Nanobody design against a TIGR03067 domain-containing protein

The site on this TIGR03067 domain-containing protein posed a problem of mixed chemistry. Greasy side chains on its strands and loops lay close to acidic and basic ones, so a binder had to cover the hydrophobic surface without burying a charge unpaired. Nothing was tested at the bench: all structures and effects on binding are model predictions.

Target sequence: MNAKLLAGFLLAVMAIGAAPESNGDLPRLQGRWETKVGLRKATVVSIEIKGNAVVATIATPQGRKIQADGELKIDETTTPKALDWVKFTTLDGEEVPEMHAIYRLEEGRLYIRSGGFNDHRPTGFDPGEGVWANVLVFERPAN

Starting nanobody: DVQLQASGGGSVQAGGSLRLSCVASQNIGKFVVYGWYRQVPGSQRERVALIFKGIDFYAGSVEGRFTISRDNAKNSIYLQMNNLKPEDSAVYYCRAVGKRPYWGQGTQVTVSS

The two are predicted to dock like this:
Amino acid sequence: MNAKLLAGFLLAVMAIGAAPESNGDLPRLQGRWETKVGLRKATVVSIEIKGNAVVATIATPQGRKIQADGELKIDETTTPKALDWVKFTTLDGEEVPEMHAIYRLEEGRLYIRSGGFNDHRPTGFDPGEGVWANVLVFERPAN
Amino acid sequence: DVQLQASGGGSVQAGGSLRLSCVASQNIGKFVVYGWYRQVPGSQRERVALIFKGIDFYAGSVEGRFTISRDNAKNSIYLQMNNLKPEDSAVYYCRAVGKRPYWGQGTQVTVSS
Repeated sequence: MNAKLLAGFLLAVMAIGAAPESNGDLPRLQGRWETKVGLRKATVVSIEIKGNAVVATIATPQGRKIQADGELKIDETTTPKALDWVKFTTLDGEEVPEMHAIYRLEEGRLYIRSGGFNDHRPTGFDPGEGVWANVLVFERPAN
Repeated sequence: DVQLQASGGGSVQAGGSLRLSCVASQNIGKFVVYGWYRQVPGSQRERVALIFKGIDFYAGSVEGRFTISRDNAKNSIYLQMNNLKPEDSAVYYCRAVGKRPYWGQGTQVTVSS
């Protein structure tokens, strides 16, 4: 089989198989996201996403700060869409157990519901009876 | 190798308080995460509160009413539950996570109207 025949086949496959993953959620996840949690919404959770790499920071108003670096993996083929927090290590060298989450992007906000450490992925965003709300709503930081 | 024993559950009227305790058989200072979960029959076990690197986090439904704490000297994790509501009724489990998770046995909390 000569090179011209093989090249023609590859071009046809690429034209048919133009994948939407180049337009998927990963580009939309890039950059910085923040949310406020805790009493009076005074604790700031920040993530910075660059490719699949993540820098996560938790900062309290009392000056306590934890930073961990790791990775995310997403799966847009599931409903809800899946996100895994993997390979996280704190700056002082402690391994953070992985978490299995779900996410959605809606109107400039990133919604994430994470399962527990080394635990099952949540099945939805709807709270159970009594409102077991573990959904973090991230926004782009001001400025 | 690590045993967690939860206690302090019971029956209480709405608006009441309970304090759950979880005692570890070994030094708990080496774990990364300390927490309390609860489960209502027919539902997934859900996170109520946790401590990660000395910062505490809460489910929205209990924030302001529940307080998680840790006492290293007593090898214990606590959950102070104030202003209890019927929807807080569940089996409560303590958890500690290092290289692997360890679970306490459940303690039943029942809040009547």

Numbering is sequential along each chain, not by an antibody scheme. All swaps were in the binder, and each mutant was built on and compared with the template, the best design up to that point.

Mutant 1. In K53L+K99L, CDR2 lost a lysine that had salt-bridged target D92 and E94, lain against I66 and made a backbone hydrogen bond to R64. K99 in CDR3 had only grazed target N118. We'd expect weaker binding than the template's. No reliable pose emerged, plausibly because leucine could not pair with the two acids, though the swaps were not separated.

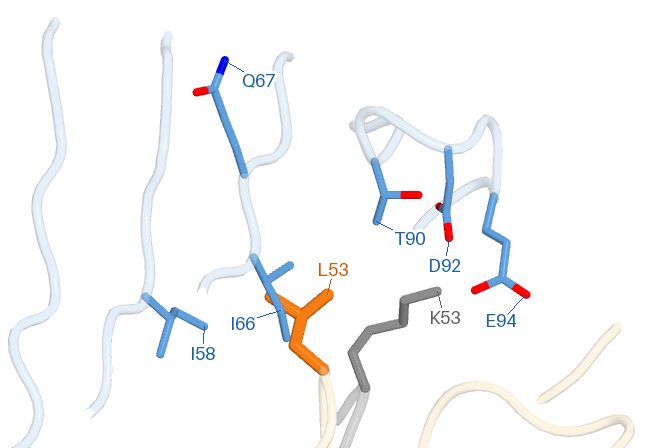
K53L overlaid on the template's pose near target I66, D92 and E94, with the old side chain gray, the new one orange and target residues blue. The close-ups each come from a single predicted structure, whose polar contacts are dashed; the text counts only contacts that most of the models share.

Mutant 2. V32I+P101A changed two light contacts: V32 in CDR1 had brushed target E95 and P97, and P101 in CDR3 had brushed N118. The model predicted a gain in affinity, and this became the template. I32 packed on target V96, A101 had no lasting contact, and binder K53 now also reached target T90. Isoleucine's extra carbon may have filled space beside the loop, but either swap could have contributed.

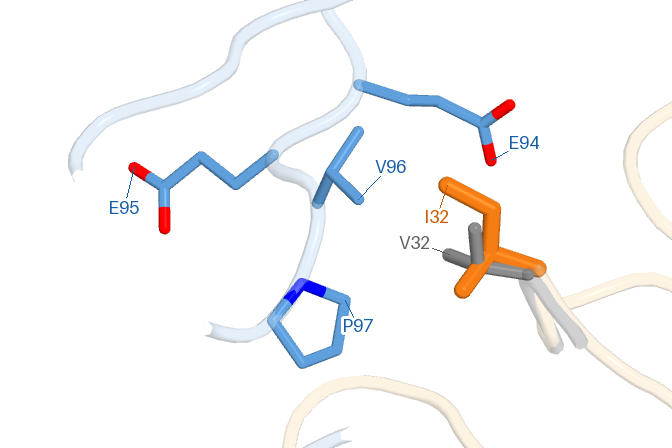
V32I beside target E94, E95, V96 and P97.

Mutant 3. I32R+G54F replaced the isoleucine on target V96 and a CDR2 glycine whose backbone hydrogen-bonded to target R64. The pair was likely detrimental to binding. The nanobody docked differently, with R32 hydrogen-bonding to target T89 and the K87 backbone, and F54 finding no steady partner. A long, charged side chain probably suited V96 poorly, and the new bonds did not make up for the change.

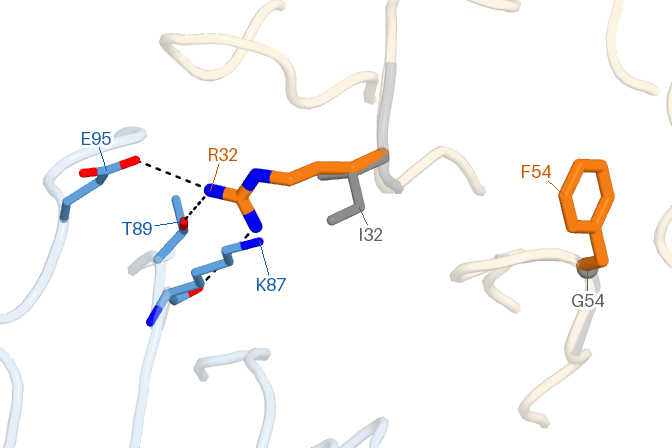
I32R and G54F near target K87, T89 and E95, with the template laid onto the mutant's pose.

Mutant 4. K53S+G54L removed the lysine that spanned target I66, T90, D92 and E94, along with the glycine bonded to R64. Binding probably deteriorated sharply, and the model found no convincing pose. Serine was presumably too short to reach the acids and had no charge to offer them, while leucine may have crowded the strand.

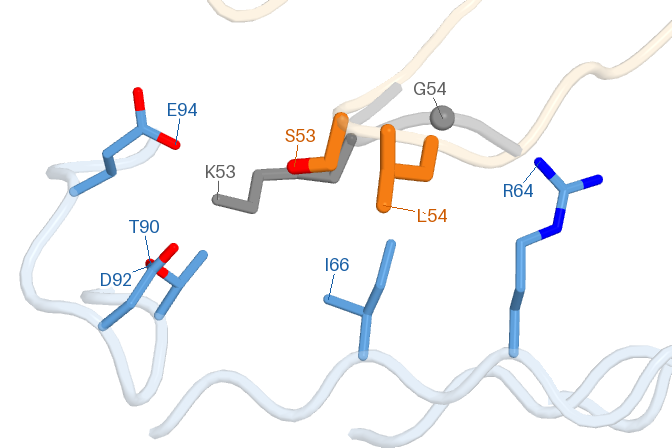
K53S and G54L overlaid on the template's pose near target R64, I66, D92 and E94.

Mutant 5. In A59G+R95Y, the CDR2 alanine had just touched target N134, and the CDR3 arginine formed a salt bridge with target D119 in this template. We'd expect binding on par with the template's, so the template stayed. G59 still grazed N134, and Y95 only brushed F117. Binder Q44 gained contacts with target P122 and T123, while I32 lost V96. Gains and losses may have cancelled.

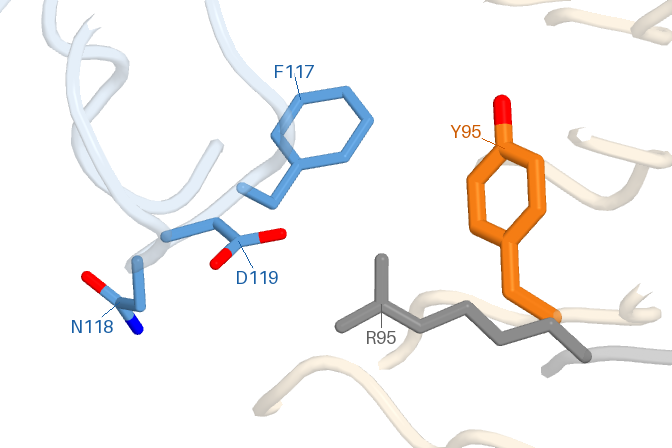
R95Y beside target F117, N118 and D119.

Mutant 6. G54E+R95Y gave up the same bridge to target D119, this time with the glycine bonded to target R64. The prediction was parity in affinity, and neither swap was kept. E54 merely grazed R64, while Y95 packed on target F117 and hydrogen-bonded to its backbone. With mutant 5, this suggested that the D119 bridge was dispensable.

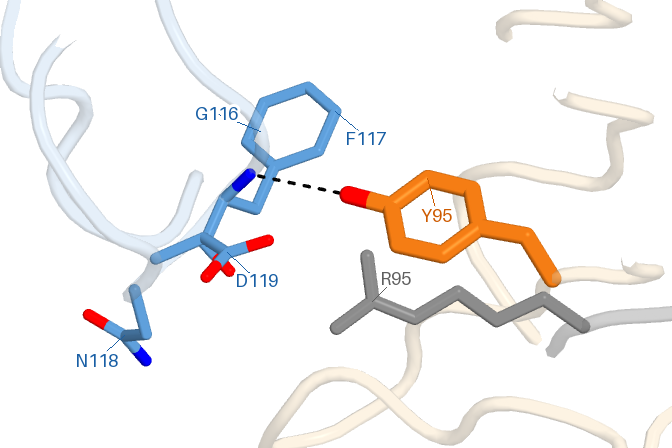
R95Y beside target G116, F117, N118 and D119.

Mutant 7. F52M+K53S altered a CDR2 phenylalanine resting on target I58 and I66, and the lysine paired with target D92 and E94. This was likely detrimental to binding. In a different pose, M52 lay against target A53, D69 and G70, and S53 barely reached E71. Losing the charge pairing may have released the loop from its site, though methionine could have shared the blame.

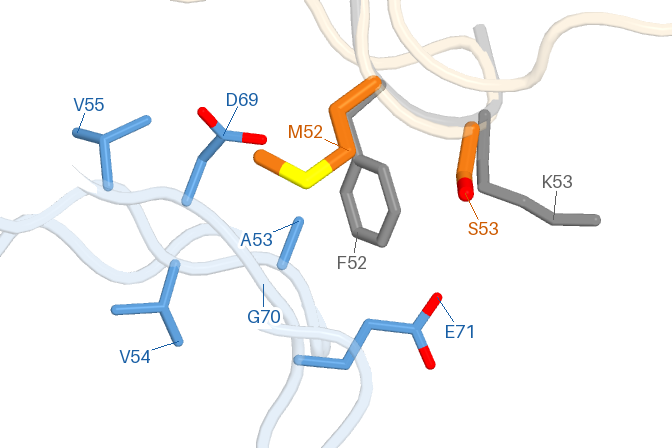
F52M and K53S near target A53, D69, G70 and E71, with the template laid onto the mutant's pose.

Mutant 8. I32L+I55Q changed two isoleucines, one on target V96 and the other, in CDR2, nestled among target I58, T60 and I66. Binding probably deteriorated greatly, with no dependable pose. Glutamine would have put a polar amide on a largely hydrophobic patch, and leucine's different branching may also have cost something.

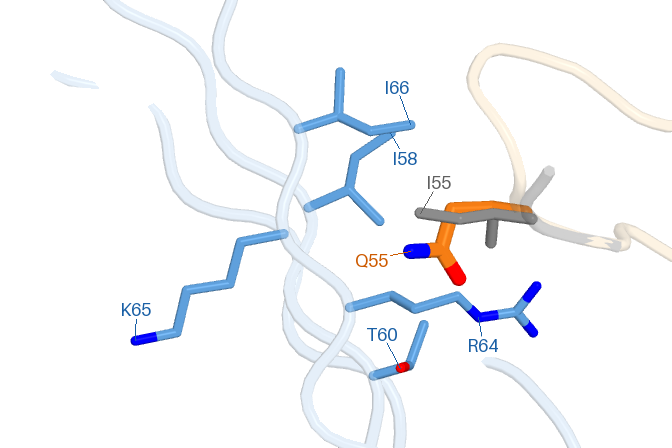
I55Q overlaid on the template's pose near target I58, T60 and I66.

Mutant 9. G54W+F57W put tryptophans in place of the glycine bonded to target R64 and a CDR2 phenylalanine lying on target V37 and I58. We'd expect far weaker binding than the template's. The model could not place the binder with confidence. Two large rings were perhaps more than this closely fitted loop could accommodate.

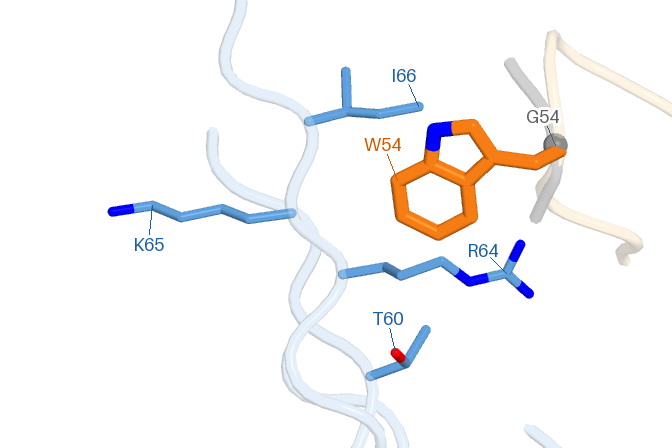
G54W beside target T60, R64, K65 and I66.

Mutant 10. K53T+G54D replaced the lysine bridging target D92 and E94 and the glycine next to target R64. A large loss in affinity was predicted, and no pose was trustworthy. The pair turned a positive loop tip negative near two target acids. Since an acid at 54 had been tolerated in mutant 6, the missing lysine was the likelier cause.

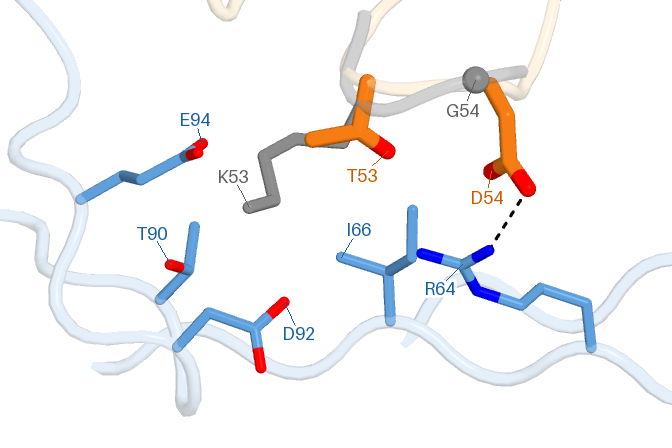
K53T and G54D near target R64, I66, D92 and E94.

Mutant 11. F52M+I55L exchanged two hydrophobic residues that both packed on target I58 and I66, with I55 also touching T60. The pair was likely very detrimental to binding, and the docking was unresolved. Both replacements were still greasy, which suggested that shape mattered here as well as hydrophobicity.

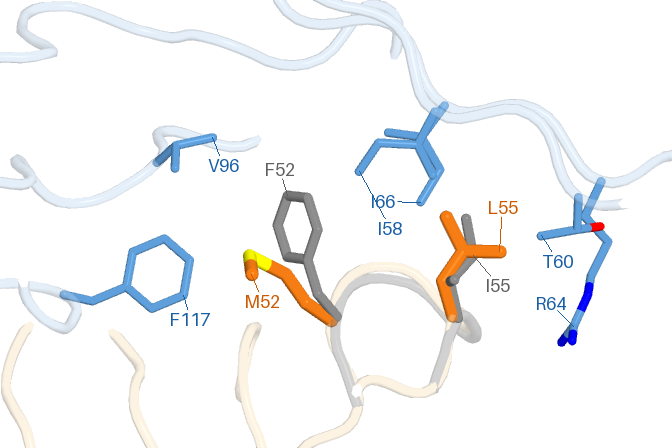
F52M and I55L overlaid on the template's pose near target I58, T60, I66 and F117.

Mutant 12. G54N+D56A changed the glycine bonded to target R64 and a CDR2 aspartate with no steady target contact. Binding probably improved, and this became the template. N54 lightly touched target R64, K65 and I66, and A56 stayed out of contact. Elsewhere, binder I32 gained target P97 and binder F52 gained target F117. Asparagine can adopt many of the turn conformations that glycine allows, so the loop may have settled better, although removing the aspartate could equally have helped.

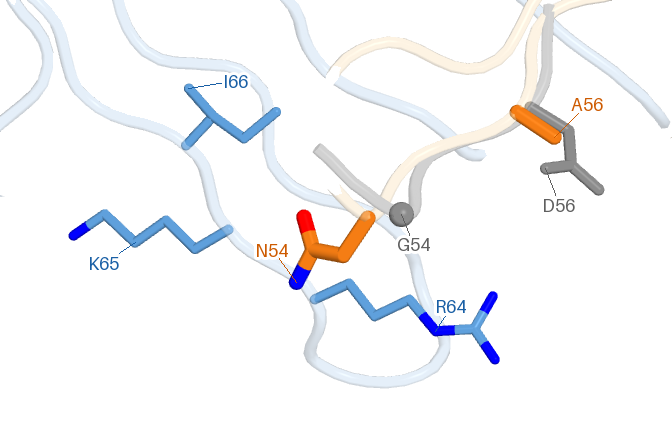
G54N and D56A with target R64, K65 and I66.

Mutant 13. N54L+I55L replaced the new asparagine, which skimmed target R64, K65 and I66, and the isoleucine that now packed on those three plus I58 and T60. We'd expect much weaker binding than the template's. No credible pose was found. Each swap had already appeared in another heavy predicted loss, so either might have disturbed the fit against the strands.

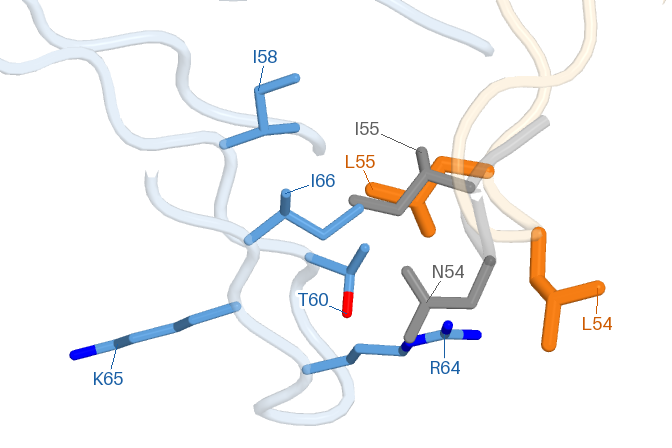
N54L and I55L near target I58, T60, R64, K65 and I66.

Mutant 14. K30R+F52L changed a CDR1 lysine with no stable target contact and the phenylalanine then touching target I58, I66, V96 and F117. A gain in affinity was predicted, and this became the template. R30 also made no lasting contact, while L52 kept only I66 and F117. The smaller side chain may have fitted more easily, but the contacts alone did not explain the gain.

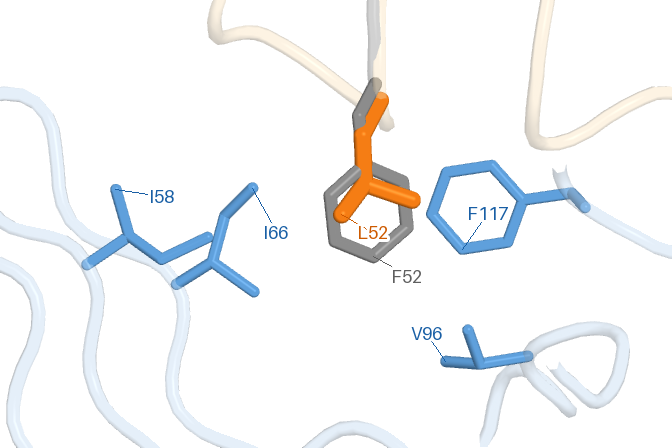
F52L among target I58, I66, V96 and F117.

Mutant 15. I32V+L52I shortened the isoleucine on target E94, V96 and P97, and moved the branch point of the leucine on target I66 and F117. This was likely highly detrimental to binding. The pose shifted, leaving V32 with only E94 and I52 with only I66. Binder I55 also lost target K65, and binder R95 lost its hydrogen bond to the target N118 backbone. Both new side chains seemed to fall short of the hydrophobic loop residues.

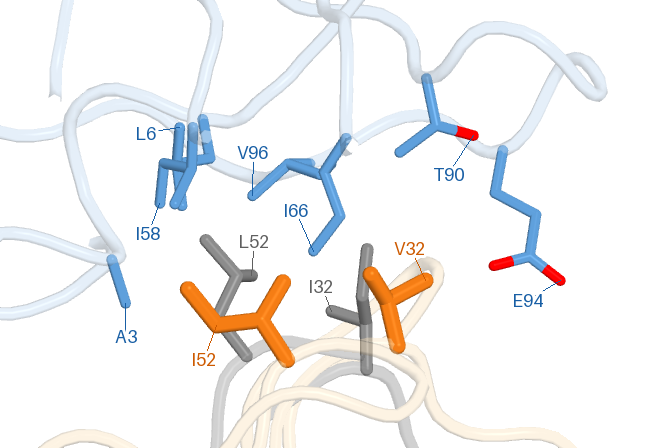
I32V and L52I near target I58, I66, E94 and V96.

The best design overall was mutant 14, carrying K30R+V32I+F52L+G54N+D56A+P101A. It was predicted to bind far better than the starting nanobody, with moderate confidence in the modelled interface.

Final nanobody: DVQLQASGGGSVQAGGSLRLSCVASQNIGRFIVYGWYRQVPGSQRERVALILKNIAFYAGSVEGRFTISRDNAKNSIYLQMNNLKPEDSAVYYCRAVGKRAYWGQGTQVTVSS

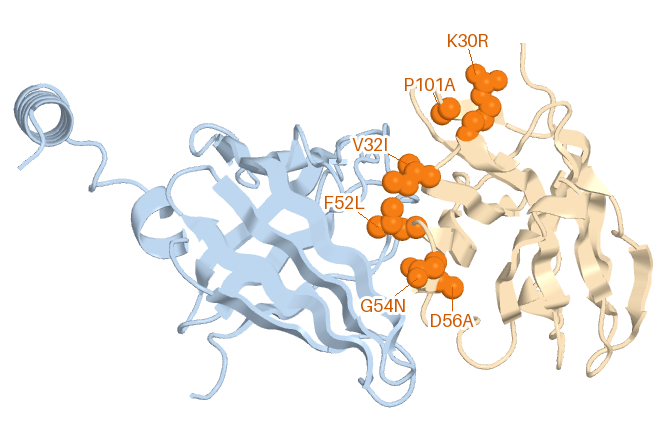
The final complex, with the target pale blue, the binder pale orange and side chains that differ from the start as orange spheres.

The predictions favored an interface centered on CDR2, with lysine at binder position 53 pairing with target D92 and E94, and isoleucine at 55 covering target I58, T60 and I66 beside binder F57. They favored leucine at 52, reaching target I66 and F117, and isoleucine at 32 against target V96 and P97. At 54, asparagine did best in company with A56, and it made a backbone hydrogen bond to target R64 in the final model. Binder V33, L50 and V97 completed the hydrophobic cover of target P97 and F117, and binder E63 met target G38 and L39. Position 95 accepted arginine or tyrosine beside the F117 loop.

The predictions argued against removing the charge at 53, putting bulky hydrophobic residues at 54, or replacing I55, even with leucine. They also disfavored methionine or isoleucine at 52 and departures from isoleucine at 32. Because swaps always came in pairs, these preferences remain inferences, best supported where they recurred with different partners.